The surface that this minibinder covers on its target, an ArsR family transcriptional regulator from Actinomycetes, is formed by two helices, nearby strands and their connecting loops. It mixes positively charged side chains with polar, acidic and small hydrophobic ones. The 76-residue binder lies against it with its second and third helices.

Target sequence: MSIVAGAERDEQHDEQHAAVRPPAAPAPVRTSATLVAAGDLLRALAAPVRIAIVLQLLESSRCVHDLVDALGVTQPLISQHLRVLKSAGVVRGDRRGREVVYSLVDDHLAHIVVDAIEHVEEG

Starting binder sequence: SRRRIRALIAYGKRLAREEGDAEFYRVILKYEEEARAIIRDGVNEAERLAQLLDDLEDLLDNYYDWLRRKRREAAQ

A model of the two together, with the target as the first chain:
Amino acid sequence: MSIVAGAERDEQHDEQHAAVRPPAAPAPVRTSATLVAAGDLLRALAAPVRIAIVLQLLESSRCVHDLVDALGVTQPLISQHLRVLKSAGVVRGDRRGREVVYSLVDDHLAHIVVDAIEHVEEG
Amino acid sequence: SRRRIRALIAYGKRLAREEGDAEFYRVILKYEEEARAIIRDGVNEAERLAQLLDDLEDLLDNYYDWLRRKRREAAQ
């Protein structure tokens, strides 16, 4: 091995080492309240039946009997799942006469569910 | 109010027994226990009971409409 070649490599090595990019800056830290609320939202979406409900409501607003028929889940259980979603701010119910029509508060919230579905289906 | 919630719980229990619907009965019992817990701890009682009442009314209306639809279909 040539000593001259080693010296040149050492200088080039030092320059390349000195030019190494610094690590990326830390991402902004979110508040504890925000992280807790986001966690609660994700927990509300973390059930197969509730995921299915959100997907149904993304297509259109629906009454409970529509969801029962579409998903094959009993009316009391559908109502319980809707209550969880309503409490988390994902759905709202509008009373129209003697029936309640459910819809998404914001279609943007369904993107979480859609993205999760698409991710799992990528394979 | 407490009085309205008690009346709807009683109605829901009666309806569940008449239909033989143990699952619905258990859901009604959950609302009853929640109401008792809100009253017991007293924290934001008026607001929390108002929300529980709204949810309970929705539950009962949806169940009643489901029964009406089911009975109409069976009669054909």
């Amino acid at each position: 091995m040539s000593i001259v070649a080693g010296a040149e490599r050492d200088e080039q090595h030092d320059e390349q080492h000195a030019a190494v990019r610094p690590p990326a800056a830390p991402a902004p830290v979110r508040t504890s309240a925000t992280l807790v609320a986001a966690g609660d939202l994700l927990r509300a979406l973390a059930a197969p039946v509730r995921i299915a409900i959100v997907l149904q409501l993304l297509e259109s607003s629906r009454c409970v009997h529509d969801l029962v028929d579409a998903l094959g889940v009993t009316q009391p259980l559908i109502s319980q799942h809707l209550r969880v979603l309503k409490s988390a701010g994902v759905v709202r119910g509008d009373r129209r006469g003697r029936e309640v029509v459910y819809s998404l508060v914001d279609d943007h919230l369904a993107h979480i569910v859609v993205d999760a579905i698409e991710h799992v289906e990528e394979g | 109010s407490r009085r309205r919630i008690r009346a709807l719980i009683a109605y829901g229990k009666r309806l569940a027994r008449e239909e033989g619907d143990a699952e619905f009965y258990r859901v009604i019992l959950k609302y009853e226990e929640e109401a008792r817990a809100i009253i017991r701890d007293g924290v934001n009682e008026a607001e929390r009971l108002a929300q529980l009442l709204d949810d309970l009314e929705d539950l009962l209306d949806n169940y009643y409409d489901w029964l009406r639809r089911k009975r109409r279909e069976a009669a054909q």

All structures and binding effects described here are inferred by computation, and none has been measured. Each trial alters the template, meaning the best design so far, and is compared with it.

Trial 1. What does Asp65Glu, in the binder's third helix, do to the interaction?

Prediction: The modelled interaction gets stronger, and Glu65 joins the template. Asp65 sits near another negative charge, the target's Glu99. Glutamate keeps that charge on a longer side chain and only grazes the target's Arg98 and Glu99, while binder Tyr64 stops packing against Arg98. The extra length may let the acid settle more comfortably, though no new contact clearly explains the gain.

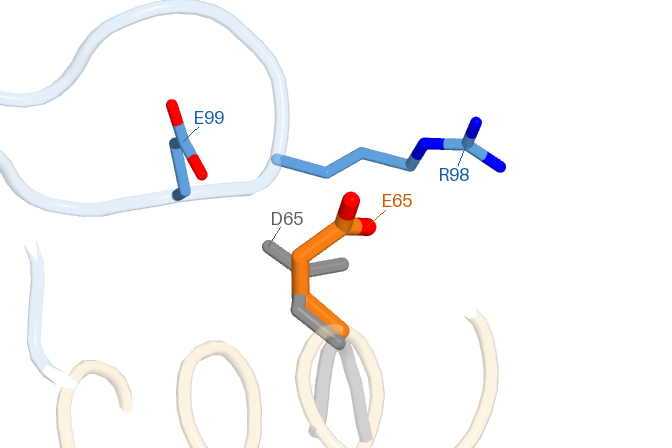
Asp65Glu, with the old side chain in gray, the new one in orange and target residues Arg98 and Glu99 in blue. These views use one predicted model apiece and draw its polar contacts as dashes; the text counts only contacts that most of the models share.

Trial 2. How does Asp58Glu, on the same helix, fare?

Prediction: It is favored by the calculation and carried forward. Asp58 forms salt bridges with the target's Lys86 and Arg95. Glu58 keeps only the Lys86 bridge, but packs against target Lys86 and Tyr102 as well as Val100, and hydrogen-bonds to Tyr102. Its longer reach plausibly outweighs losses elsewhere, including the bridges from binder Asp54 and Asp55 to Lys86. Binder Tyr31 also gains a hydrogen bond to target Arg83.

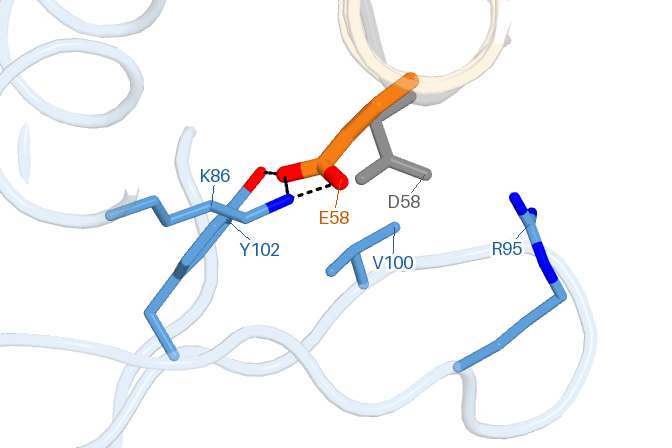
Asp58Glu beside target residues Lys86, Arg95, Val100 and Tyr102.

Trial 3. What follows from Asn62Ala in the third helix?

Prediction: The modelled interaction gets much weaker, and the template keeps Asn62. The asparagine rests against the target's Val64 and hydrogen-bonds to its Tyr102, a bond that alanine's methyl group cannot make. That bond may matter in this particular template, but the variant cannot be placed reliably on the target, so the cause is uncertain.

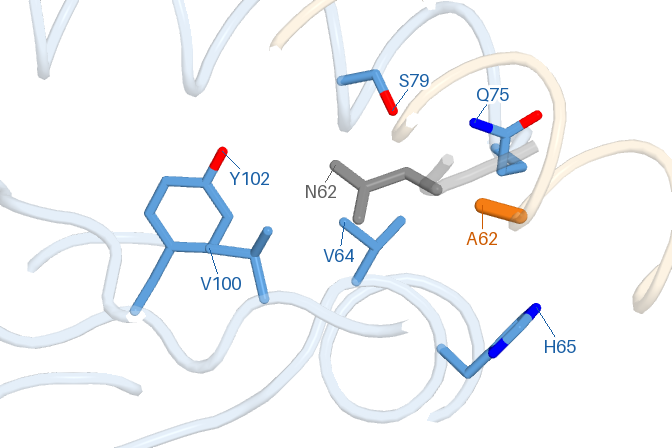
Asn62Ala among target residues including Val64, Ser79 and Tyr102.

Trial 4. What is the effect of Glu23Asp in the binder's second helix?

Prediction: The substitution is predicted to be harmful and is set aside. Glu23 hydrogen-bonds to the target's loop residue Thr74 and packs against Thr74, Pro76 and Leu77. Aspartate hardly reaches any of them, and binder Tyr31 loses its hydrogen bond to target Arg83. Since the charge is unchanged, length seems to matter here.

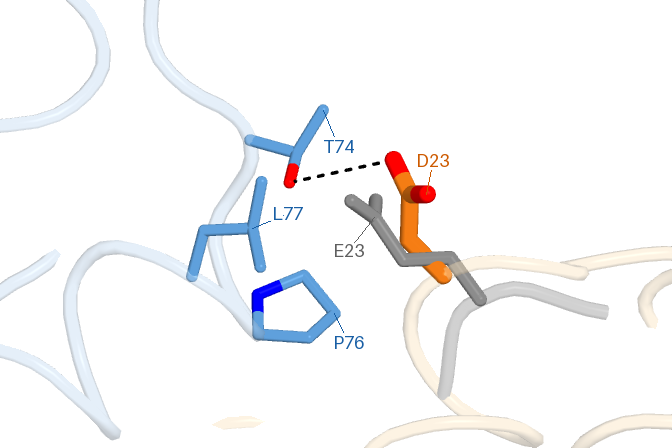
Glu23Asp with target residues Thr74, Pro76 and Leu77.

Trial 5. What happens when Tyr31Lys, in the second helix, is combined with Leu59Phe, in the third?

Prediction: The pair is disfavored by the calculation, and neither is kept. Tyr31 hydrogen-bonds to the target's Gln80 and Arg83 and lies against Arg83. Lysine retains the Gln80 bond but brings a positive charge close to the arginine. Phe59 packs against target Pro76 and Ser79, whereas leucine only skims the surface. Charge repulsion is a plausible cost, but the two effects cannot be separated.

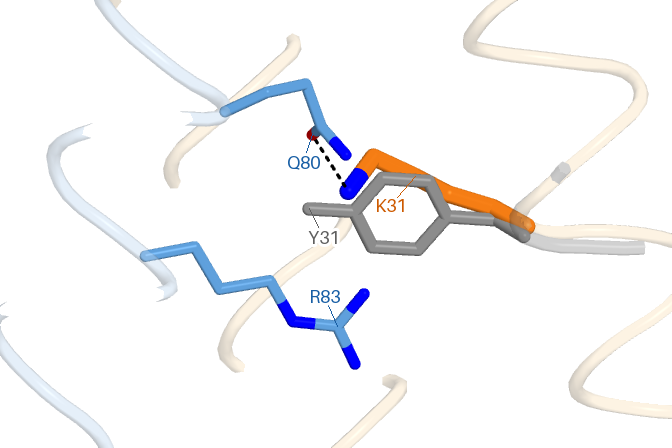
Tyr31Lys next to target residues Gln80 and Arg83.

Trial 6. What comes of pairing Phe24Leu, in the second helix, with Asp61Ile, in the third?

Prediction: Together they are predicted to be helpful, and both enter the template. Leu24 lies against the target's Pro76, as phenylalanine does. Ile61 exchanges a salt bridge with target Arg95 for packing against it, which the hydrocarbon stem of arginine allows. Binder Tyr31 loses its hydrogen bond to target Arg83. The gain could come from either substitution or both.

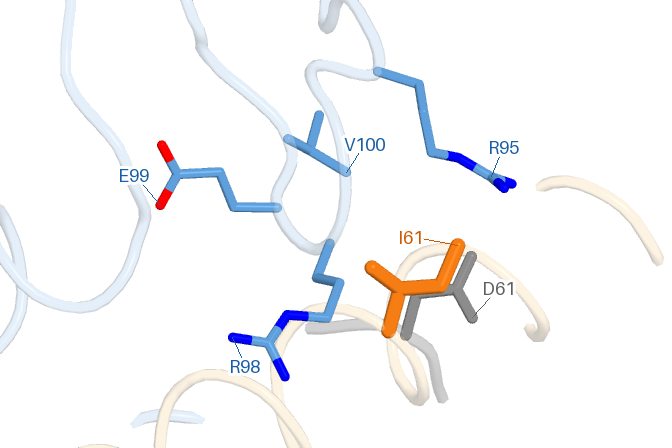
Asp61Ile with target residues Arg95, Arg98, Glu99 and Val100.

Trial 7. How does the interface respond to Trp66Ser in the third helix?

Prediction: The modelled interaction gets weaker, so Trp66 stays. Both side chains touch the target's Gln75, and the contacts alone do not explain the difference. A reasonable inference is that small, polar serine covers much less of this surface than tryptophan does.

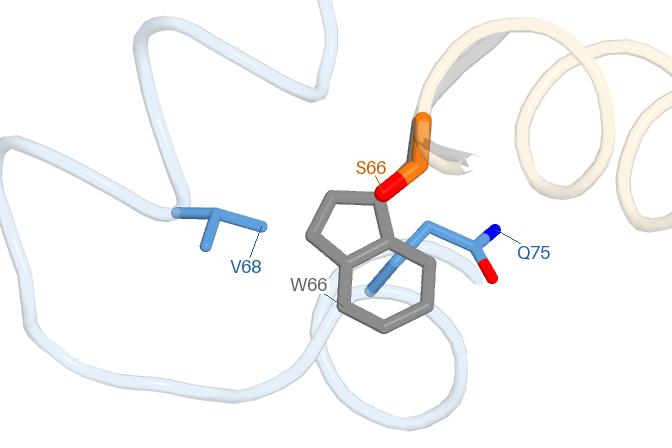
Trp66Ser near target residues Val68 and Gln75.

Trial 8. What does the charge reversal Glu23Lys do?

Prediction: The calculation disfavors it, and the template is unchanged. Glutamate's hydrogen bond to target Thr74 and its packing against Thr74 and Leu77 give way to glancing contact. Lysine is long but cannot accept a hydrogen bond, which may be what the threonine hydroxyl requires. Elsewhere, binder Glu73 comes close to the like-charged target Asp69.

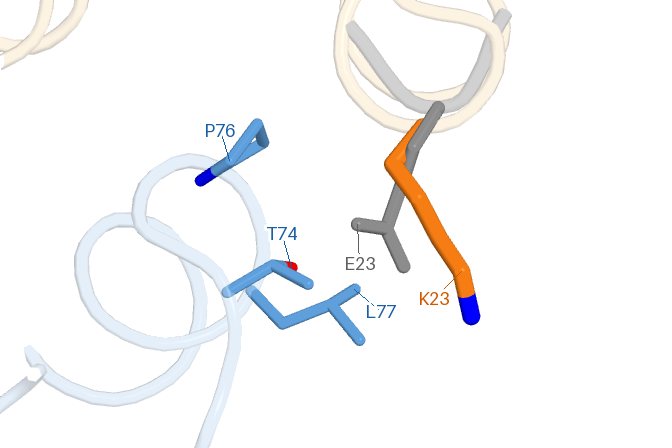
Glu23Lys beside target residues Thr74, Pro76 and Leu77.

Trial 9. What is the result of Asp55Ala in the third helix?

Prediction: It is predicted to be harmless but offers no gain, so Asp55 remains. Alanine still packs against the target's Arg83, though the salt bridge to it disappears, as does the hydrogen bond from binder Tyr31 to target Gln80. Binder Asp54 picks up a salt bridge with target Lys86, which may compensate.

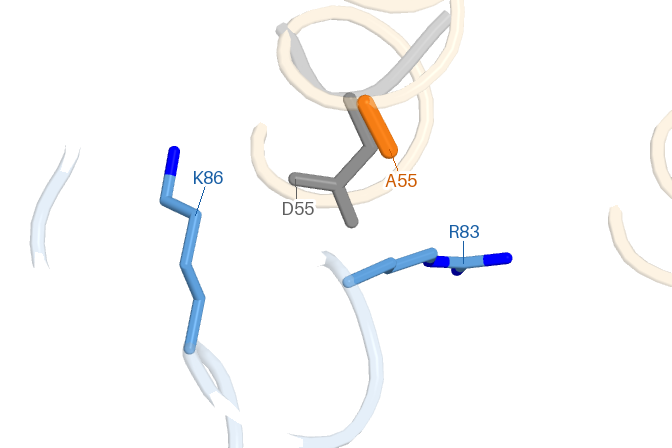
Asp55Ala with target residues Arg83 and Lys86.

Trial 10. How does Glu23Arg compare with the template?

Prediction: The modelled interaction gets far weaker, and arginine is not adopted. It packs against the target's Pro76 and Leu77 but gives up glutamate's hydrogen bond and packing with Thr74. Touching this patch is apparently not enough, and a bulky, positive hydrogen-bond donor seems a poor replacement for the carboxylate.

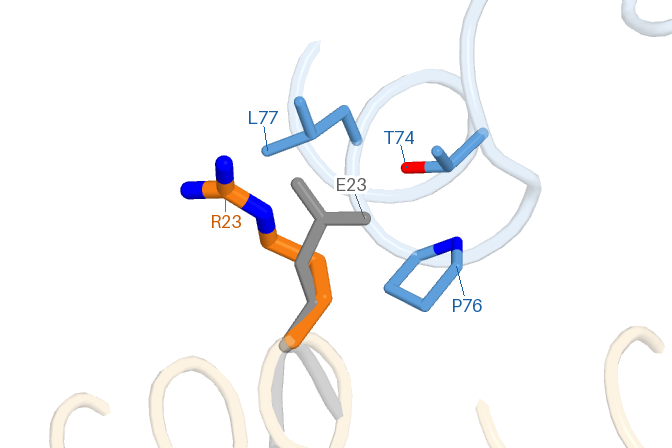
Glu23Arg alongside target residues Thr74, Pro76 and Leu77.

Trial 11. What does Glu65Arg, a charge reversal in the third helix, bring?

Prediction: It is predicted to be harmful, and Glu65 stays. In this template the glutamate packs against the target's His65 and Glu99, despite sharing a charge with the latter. Arginine forms a salt bridge with Glu99 but loses that packing. Fit may therefore count for more than charge pairing at this position.

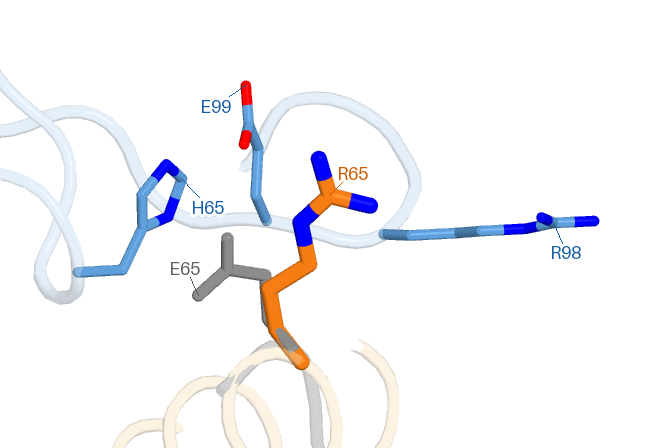
Glu65Arg with target residues His65, Arg98 and Glu99.

Trial 12. How do Glu23Trp and Tyr31Glu, both in the second helix, fare together?

Prediction: They are strongly disfavored by the calculation, and both are dropped. The pair removes the side chain that hydrogen-bonds to target Thr74, along with the ring that lies against target Gln80 and Arg83 and bonds to Gln80. No dependable bound arrangement emerges, so the new contacts are unknown and neither substitution can be singled out.

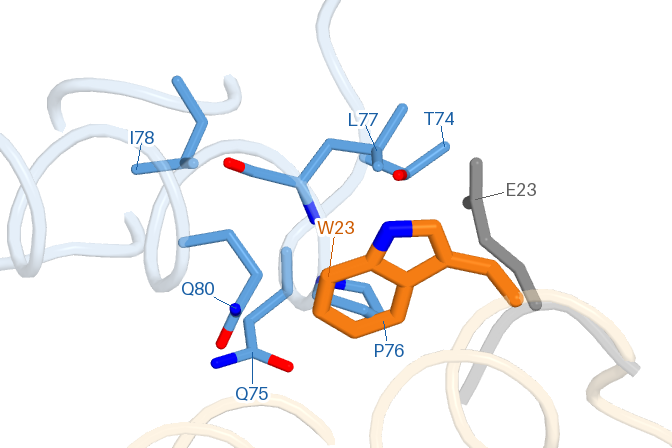
Glu23Trp, laid onto the template's pose, with target residues including Thr74, Pro76 and Leu77.

Trial 13. What happens with Leu59Arg in the third helix?

Prediction: The substitution is predicted to be very harmful, and Leu59 is retained. Leucine only brushes the target's Gln75, Pro76, Ser79 and Gln80. The variant's placement is too uncertain to show contacts, but a long, charged side chain may be hard to accommodate so close to this target helix.

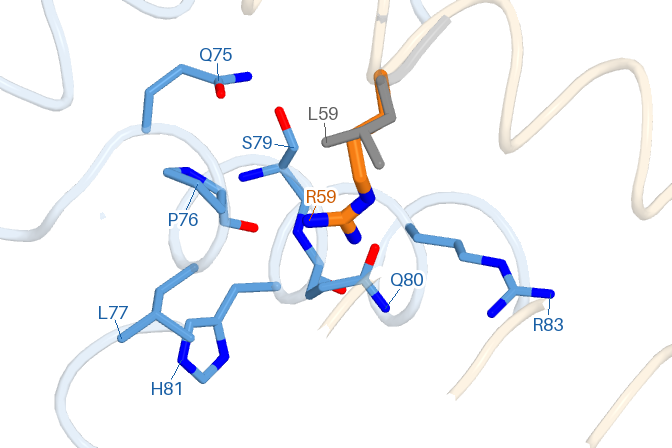
Leu59Arg, laid onto the template's pose, with target residues including Gln75, Pro76, Ser79 and Gln80.

Trial 14. What effect does Glu23His have?

Prediction: The modelled interaction gets weaker, leaving Glu23 in place. Histidine packs against the target's Thr74 and Pro76, but lacks the hydrogen bond to Thr74 and the packing against Leu77. Every single substitution tried here loses that bond, which suggests that it depends on both the reach and the carboxylate of glutamate.

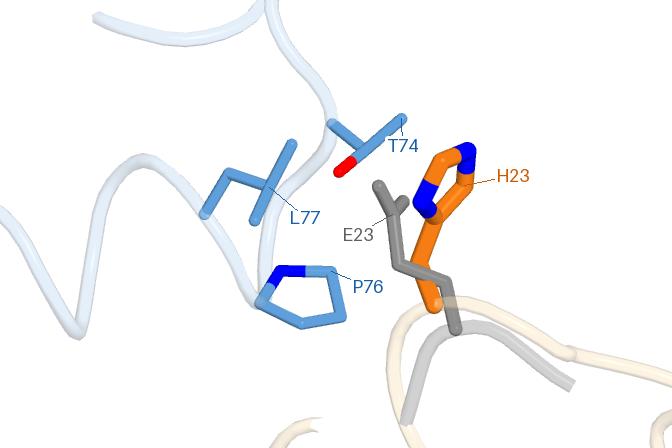
Glu23His near target residues Thr74, Pro76 and Leu77.

Trial 15. What results from combining Asp55Asn and Asn62Ala in the third helix?

Prediction: The modelled interaction is essentially unchanged, and the template stands. Asn55 stays against target Arg83 without the salt bridge and hydrogen-bonds to target Lys86. Ala62 still touches target Val64 but loses hydrogen bonds to Ser79 and Tyr102, and binder Glu58 no longer packs against Tyr102. New contacts may offset this: binder Asp54 bridges to Lys86, while binder Leu59 packs against Ser79 and makes a backbone hydrogen bond to target Gln75.

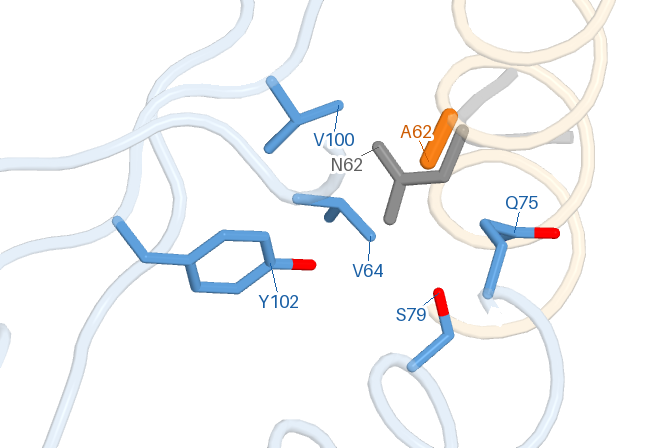
Asn62Ala with target residues Val64, Gln75, Ser79, Val100 and Tyr102.

Trial 16. What does Asn62Ala do alone in the current template?

Prediction: Here it is predicted to be harmless, though it is not adopted. The hydrogen bonds to target Ser79 and Tyr102 vanish, as does binder Glu58's packing against Tyr102, but alanine fits against target Val64 and Gln75. Binder Asp54 and Asp55 gain salt bridges to target Lys86, and binder Leu59 gains a backbone bond to Gln75. This template differs from that of trial 3 only by Leu24 and Ile61, so the cost of losing Asn62 appears to depend on context.

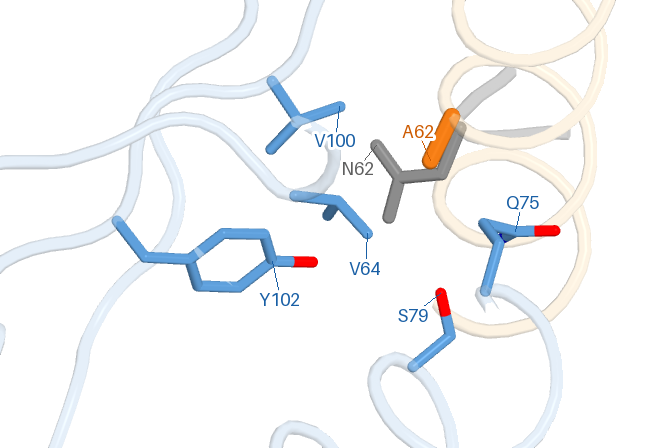
Asn62Ala beside target residues Val64, Gln75, Ser79, Val100 and Tyr102.

Trial 17. How does Trp66Leu fare?

Prediction: The calculation neither favors nor disfavors it, and the template keeps tryptophan. Leucine preserves the packing against target Gln75, and binder Leu59 gains a backbone hydrogen bond to that residue. Taken with the serine result, this suggests that binder position 66 needs some hydrophobic bulk but not necessarily an aromatic ring.

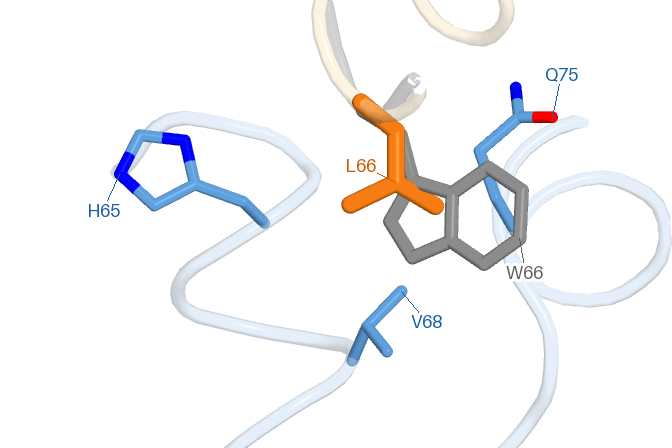
Trp66Leu with target residues His65, Val68 and Gln75.

Trial 18. What follows from Asp55Gln?

Prediction: It is disfavored by the calculation and left out. Glutamine still packs against target Arg83, with a hydrogen bond replacing the salt bridge. Loss of charge alone is an unlikely cause, since alanine is tolerated, as is asparagine alongside Asn62Ala. Glutamine may be too long, and this variant lacks the bridge from binder Asp54 to target Lys86 that those two gain.

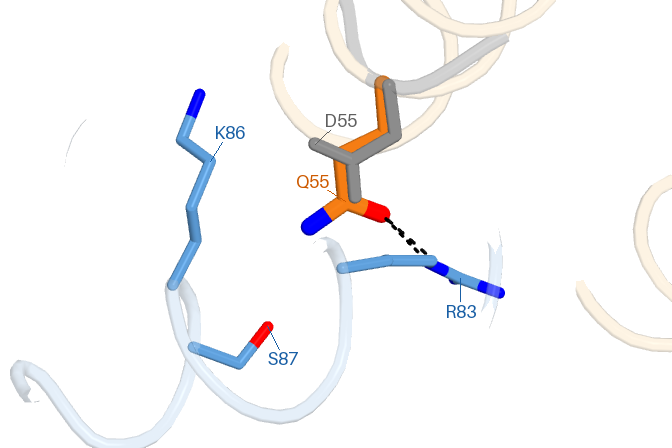
Asp55Gln near target residues Arg83, Lys86 and Ser87.

Trial 19. What does Arg69Tyr, late in the third helix, do?

Prediction: The modelled interaction gets stronger, and Tyr69 joins the template. Arginine lies against the target's His65 and forms a salt bridge with its Glu99. Tyrosine gives up that bridge, packs against target His65 and Asp69, and hydrogen-bonds to Asp69. A ring tipped with a hydroxyl seems to suit this pair. Binder Glu58 also gains a salt bridge to target Arg95, although binder Glu73 moves near the like-charged Asp69.

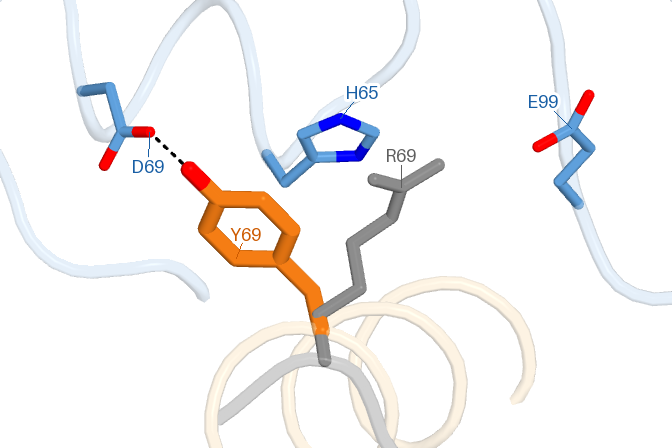
Arg69Tyr with target residues His65, Asp69 and Glu99.

The best design overall carries Phe24Leu, Asp58Glu, Asp61Ile, Asp65Glu and Arg69Tyr. The calculation favors it over the start by a large margin and models its interface with confidence.

Final binder sequence: SRRRIRALIAYGKRLAREEGDAELYRVILKYEEEARAIIRDGVNEAERLAQLLDDLEELLINYYEWLRYKRREAAQ

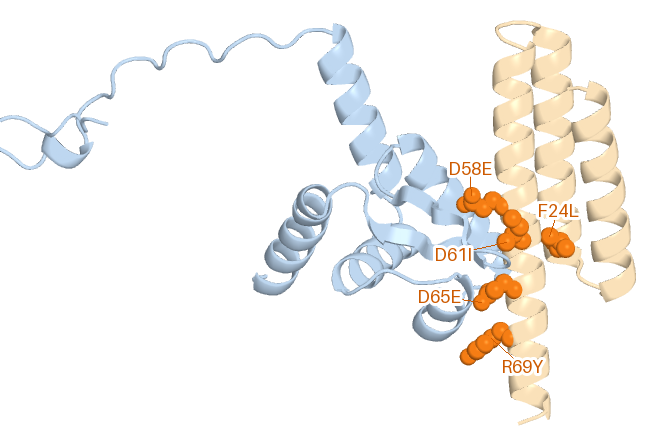
The whole final complex, with the target in pale blue, the binder in pale orange and the side chains that differ from the start as orange spheres.

What, then, does this target want from a binder? On the binder's second helix, the predictions favor glutamate at position 23, long enough to hydrogen-bond to target Thr74 and pack against Leu77. The best design also has a hydrophobic residue at 24 against target Pro76, tyrosine at 31 against target Gln80 and Arg83, and glutamate at 34 paired with Arg83, although no trial isolates these three.

On the third helix, the predictions favor glutamate at 58, reaching target Lys86, Arg95, Val100 and Tyr102, and glutamate at 65, against target His65 and Glu99. They also favor a sizeable hydrophobic side chain at 66, against target Gln75, and tyrosine at 69, against target His65 and Asp69. Isoleucine at 61, lying on target Arg95, is supported in combination with Leu24. Position 55 accepts a short side chain with or without charge, and asparagine is the safer choice at 62, where alanine is tolerated in only one of the two templates tried.

The predictions argue against shorter, positive or ring-bearing replacements for binder Glu23, arginine at 59 or 65, serine at 66 and glutamine at 55. Across this surface they tend to reward reach, packing and well-placed hydrogen bonds, and an added salt bridge does not by itself ensure stronger modelled binding.